Researcher: The target is a VapC family toxin from a type II toxin-antitoxin system of an Alphaproteobacteria bacterium.

Target sequence: MKILFDSHALFWFLYGDRRFSKRARAVIEADETISVASAVSVWEFANKFRLGKWPEANHIANFFLETMAEQGMEVLPISAPHAQRAGLIEGAHRDPFDRMLAAQSQIEQMPLVTADPAFKAFGIRTIW

Our starting nanobody: EVQLLESGGGLVQPGGSLRLSCAASGRTSDILAMAWFRQAPGKERELVSEILRRGRKNYADSVKGRFTISRDNSKNTLYLQMNSLKPEDTAVYYCNALIQEDDRTKVYWGQGTLVTVSS

Where does it sit?

Modeller: Against the target's helical residues around Y15 and from P55 to Q71, and its loop from G16 to R19. Both the structures and the binding changes are computed, not measured. Numbering is sequential along each chain, with no antibody scheme. Each design edits the best one so far, the template.

Researcher: Binder Y59, in CDR2, only grazes the target's F63. Would you estimate that Y59->D strengthens, weakens or preserves binding?

Modeller: Weakens it greatly, by this estimate, and no reliable pose emerges. So faint a contact doesn't explain that; the tyrosine may support the nanobody's own structure.

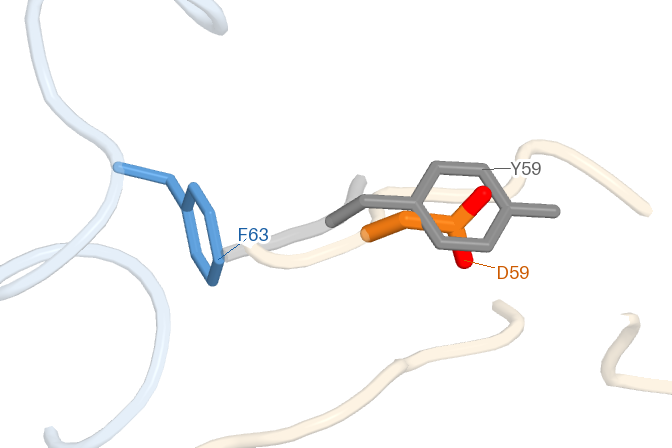
Binder Y59->D beside target F63, with the old side chain gray, the new one orange and target residues blue. In every panel, a dashed line is a polar contact in that particular model; the description keeps to bonds found in a majority of the models.

Researcher: Binder L32, in CDR1, brushes the target's Y15, G16 and D17, while binder N58, in CDR2, rests on target F63. Is L32->F with N58->I better, worse or the same?

Modeller: Far worse in the prediction, with no dependable pose. Either the larger ring or the branched isoleucine might fit badly.

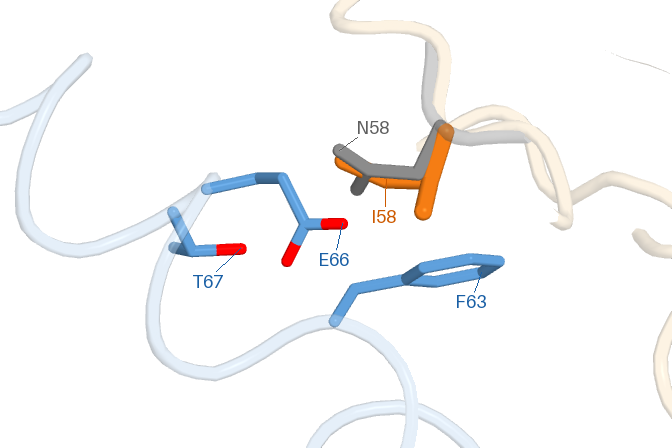
Binder N58->I, laid onto the template's pose, with target F63, E66 and T67.

Researcher: Binder R104, in CDR3, hardly reaches the target's R19. Should I prioritize R104->G?

Modeller: No, predicted binding falls. Glycine still skims R19, but binder D103 loses its backbone hydrogen bond to that residue, though contacts appear elsewhere. Glycine may leave the loop too flexible.

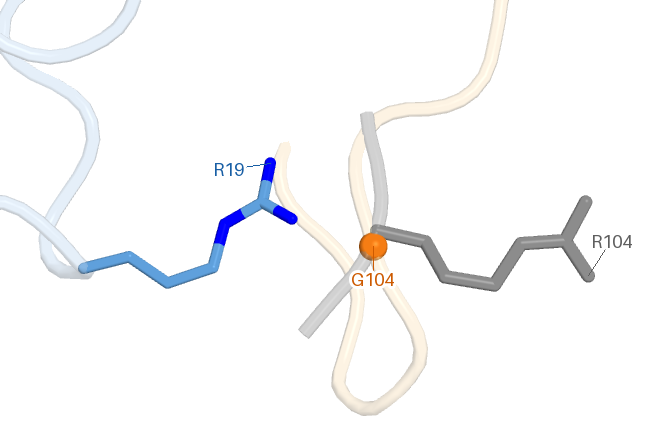
Binder R104->G near target R19.

Researcher: Binder D30, in CDR1, forms a salt bridge with the target's R18. Is D30->G worth pursuing?

Modeller: No, it is expected to bind far worse, and its placement is uncertain. Removing the charge partner of R18 probably costs an anchor.

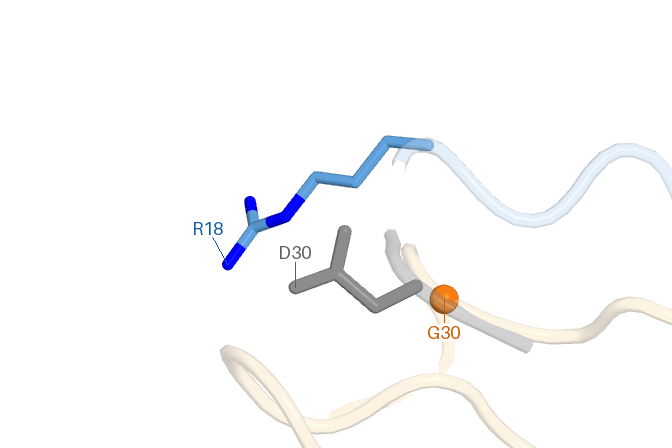
Binder D30->G near target R18.

Researcher: In CDR3, the backbone of D103 hydrogen-bonds to the target's R19, and V107 lies against the target's P55 and E56. What is your estimate for D103->Q with V107->Y?

Modeller: Much weaker predicted binding, without a trustworthy pose. Tyrosine may be too bulky, or the lost acid may matter near R19; this pair can't separate them.

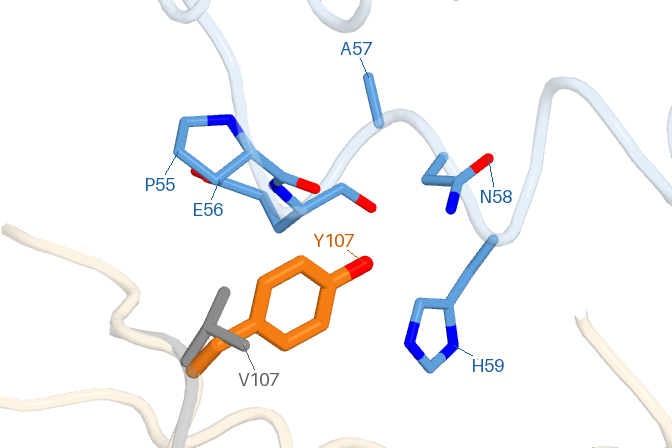
Binder V107->Y, laid onto the template's pose, with target P55, E56, A57, N58 and H59.

Researcher: Binder E50, in CDR2, hydrogen-bonds to the target's Y15 and H59 and contacts its F63. How does E50->H compare with the template?

Modeller: Far worse, as modelled, with no settled pose. A neutral ring probably can't reproduce glutamate's charge and geometry among those aromatics.

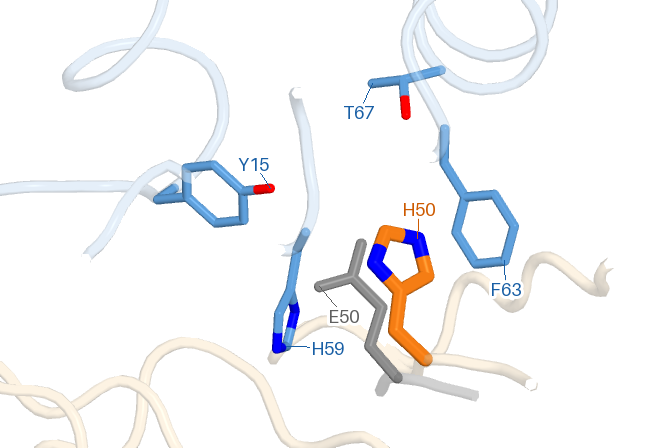
Binder E50->H with target Y15, H59, F63 and T67.

Researcher: Binder L32 lightly touches the target's Y15 to D17, and binder Y59 its F63. Should L32->Q with Y59->G be a priority?

Modeller: No, computed binding drops sharply and the pose is unreliable. Both positions may have structural roles that their slight contacts don't reveal.

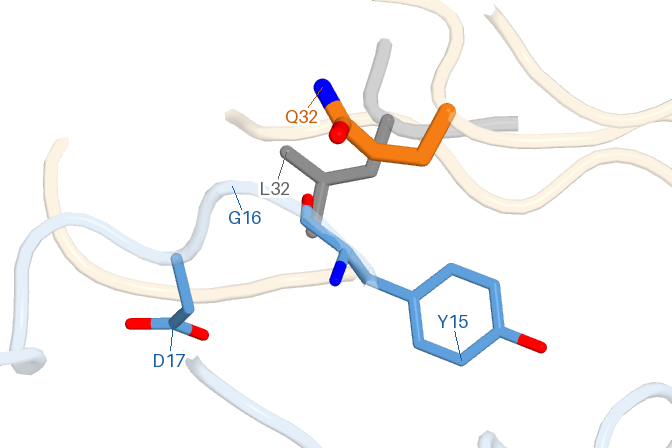
Binder L32->Q with target Y15, G16 and D17.

Researcher: Binder R53, in CDR2, hydrogen-bonds to the backbone of the target's G16. Is R53->I worth following up?

Modeller: No, it is predicted to bind worse. Isoleucine keeps no stable contact with the target, presumably because its short side chain has no hydrogen-bond donor.

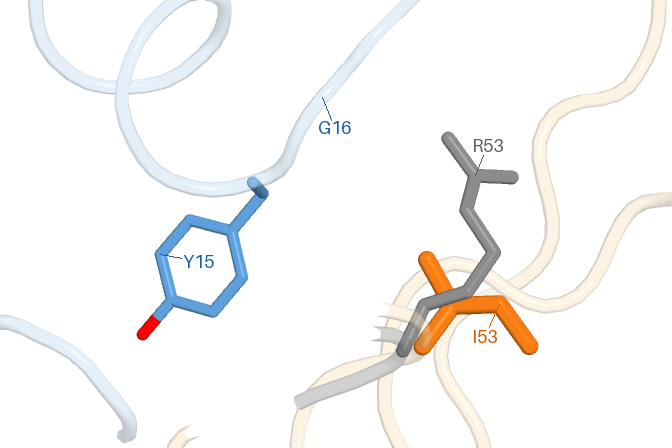
Binder R53->I with target Y15 and G16.

Researcher: Binder R54, in CDR2, sits near the target's similarly charged R25, and binder R104 grazes its R19. Do R54->K and R104->Q together strengthen, weaken or preserve binding?

Modeller: Strengthen it, by this estimate, so both enter the template. K54 remains near R25 and Q104 still grazes R19, so contacts don't explain the gain. Glutamine may ease repulsion while restraining the loop more than glycine did, but neither edit can take sole credit.

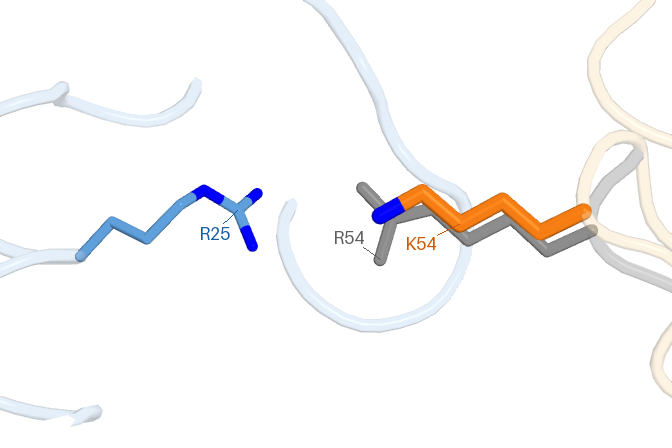
Binder R54->K near target R25.

Researcher: Binder L52, in CDR2, leans on the target's Y15. Is L52->K better, worse or the same?

Modeller: Far worse, according to the model. Lysine still contacts Y15, and binder E50 gains packing against target H59. The likely cost is burying a charge in a hydrophobic spot.

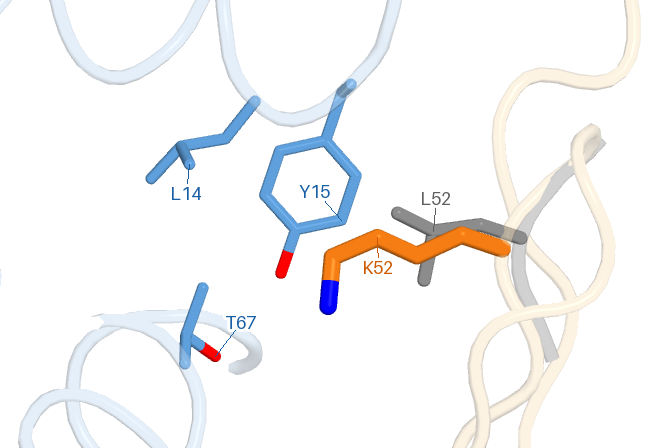
Binder L52->K with target L14, Y15 and T67.

Researcher: Binder E50 hydrogen-bonds to the target's Y15 and H59 and packs against its Y15 and F63. D102, in CDR3, just reaches target R18. Should I prioritize E50->D with D102->G?

Modeller: No, predicted binding falls steeply. D50 keeps H59 and F63 but loses Y15, G102 has no lasting contact, and binder L47 and L98 come away from target H59. Aspartate may be too short, though the glycine could contribute.

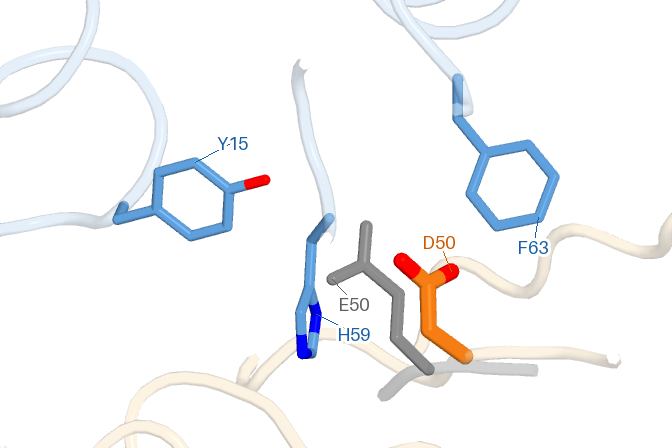
Binder E50->D with target Y15, H59 and F63.

Researcher: Binder R56, in CDR2, packs and forms a salt bridge with the target's E70, and hydrogen-bonds to its L14 backbone. Is R56->E worth pursuing?

Modeller: No, expect weaker binding. The glutamate still touches E70 and hydrogen-bonds to target Q71, but the salt bridge and L14 bond are gone. Placing one acid against another is probably the penalty.

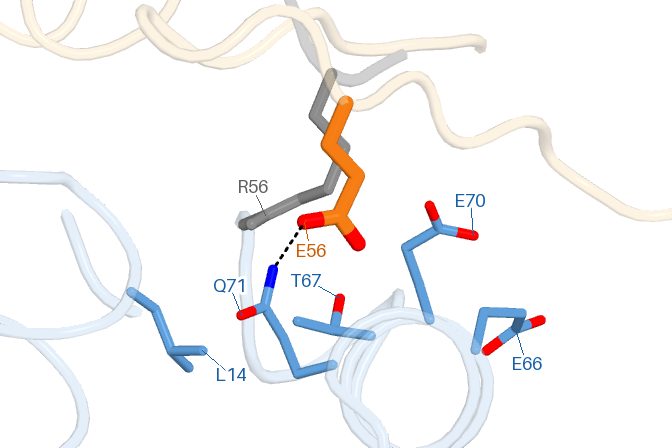
Binder R56->E with target L14, E66, T67, E70 and Q71.

Researcher: And your estimate for R56->F, replacing that same partner of the target's E70 and L14?

Modeller: It strengthens predicted binding and joins the template. The ring lies across the target's E66, T67 and E70, and binder L32 now packs against target Y15. Broad packing apparently outweighs an exposed salt bridge. Binder E50 loses its hydrogen bond to Y15 with both replacements, so that doesn't explain their difference.

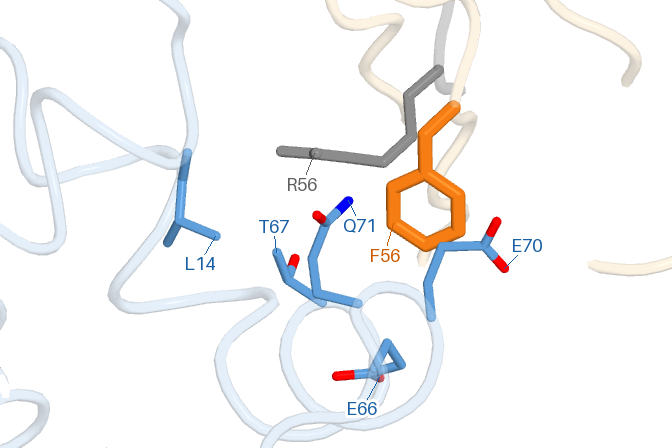
Binder R56->F with target L14, E66, T67, E70 and Q71.

Researcher: Binder L32 now rests against the target's Y15 and D17. How does L32->V compare?

Modeller: Far worse in the prediction. Valine scarcely reaches Y15. Binder L98 also loses Y15, F37 loses target H59, and Q100 loses its bond to the target's R18 backbone. Leucine's length seems to hold the surrounding packing together.

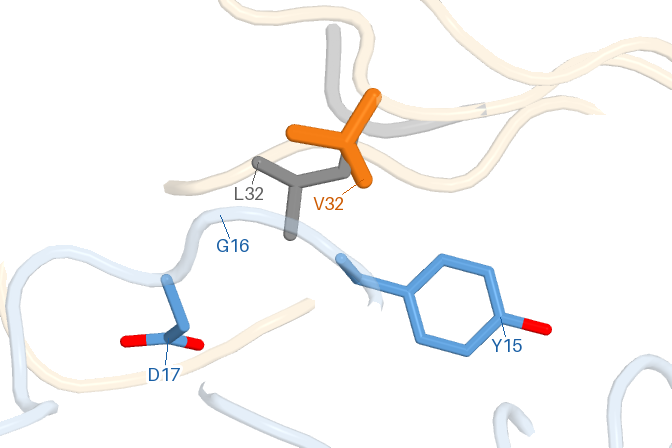
Binder L32->V with target Y15, G16 and D17.

Researcher: Binder E50 currently hydrogen-bonds to the target's H59 and packs against H59 and F63. Should I prioritize E50->Q?

Modeller: No, computed binding falls a long way. Glutamine keeps those contacts and adds a hydrogen bond to target Y15, so the contacts don't explain it. Alongside the histidine and aspartate designs, this suggests that both charge and reach matter.

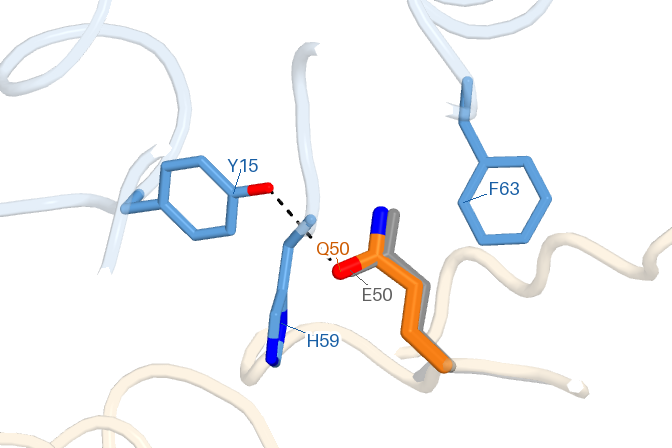
Binder E50->Q with target Y15, H59 and F63.

Researcher: Binder D30 pairs with the target's R18, and binder L32 contacts its Y15 and D17. Is D30->N with L32->D worth making?

Modeller: No, it is modelled as far worse, with no credible pose. It removes the salt bridge's charge and puts an acid near target D17; either could be responsible.

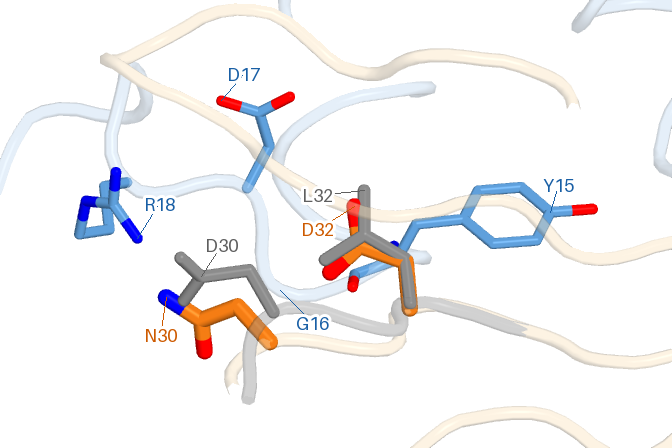
Binder L32->D and D30->N, laid onto the template's pose, with target Y15, G16, D17 and R18.

Researcher: Binder T105, in CDR3, hydrogen-bonds to the target's D17 and R19 and touches its E56. Does T105->V strengthen, weaken or preserve binding?

Modeller: Strengthens it, by this estimate, and the template takes the edit. Valine gives up both hydrogen bonds but keeps the packing against E56, while binder D103 gains packing against R19. Perhaps those bonds barely repaid the cost of stripping water from the hydroxyl.

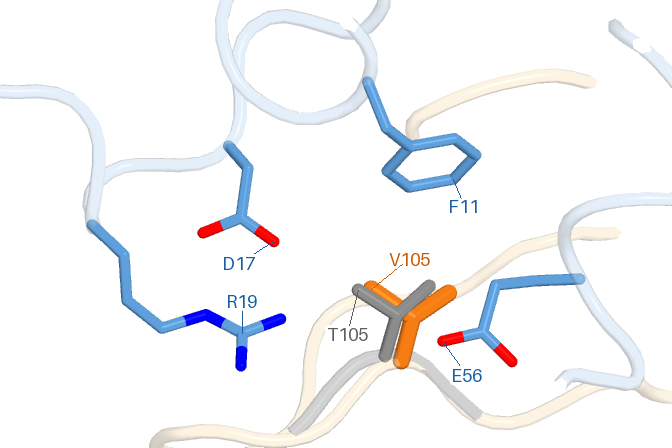
Binder T105->V with target F11, D17, R19 and E56.

Researcher: Binder L52 contacts the target's Y15, and binder F56 its T67 and E70. Is L52->Y with F56->V better, worse or the same?

Modeller: Far worse, as predicted. Y52 keeps Y15 and adds packing and a hydrogen bond with T67, whereas V56 retains only E70. Crowding by tyrosine or loss of the phenylalanine ring could each be the cause.

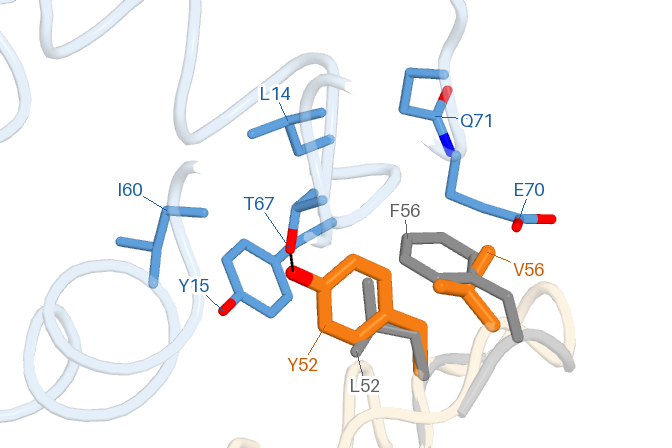
Binder L52->Y and F56->V with target L14, Y15, I60, T67, E70 and Q71.

Researcher: Which design is best overall?

Modeller: The one carrying R54->K, R56->F, R104->Q and T105->V. It is predicted to bind far better than the start, with a confidently modelled interface.

Final sequence: EVQLLESGGGLVQPGGSLRLSCAASGRTSDILAMAWFRQAPGKERELVSEILRKGFKNYADSVKGRFTISRDNSKNTLYLQMNSLKPEDTAVYYCNALIQEDDQVKVYWGQGTLVTVSS

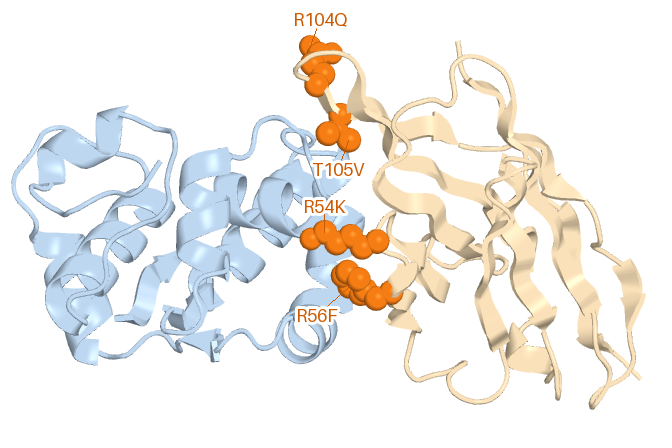
The final complex, with the target pale blue, the binder pale orange and side chains differing from the start as orange spheres.

Researcher: What does this target want from a binder?

Modeller: The predictions favor hydrophobic packing around the target's Y15, supplied by binder L32, A33, L52 and L98, with full-length glutamate at binder position 50 against the target's H59 and F63. Framework F37 and L47 also contact H59, though neither is varied here.

Around that core, they favor an acid at binder position 30 for target R18, a donor such as R53 for the target's G16 backbone, an aromatic ring at 56 across target T67 and E70, and valine at 105 against target E56. Binder Q100 and D103 hold the target's D17 to R19 loop, and K54 with Q104 is supported only as a pair.

They disfavor shortening binder L32, placing lysine at 52, an acid at 56 or glycine at 30 or 104, and replacing E50 or Y59. Extra hydrogen bonds alone are a poor guide to predicted binding here.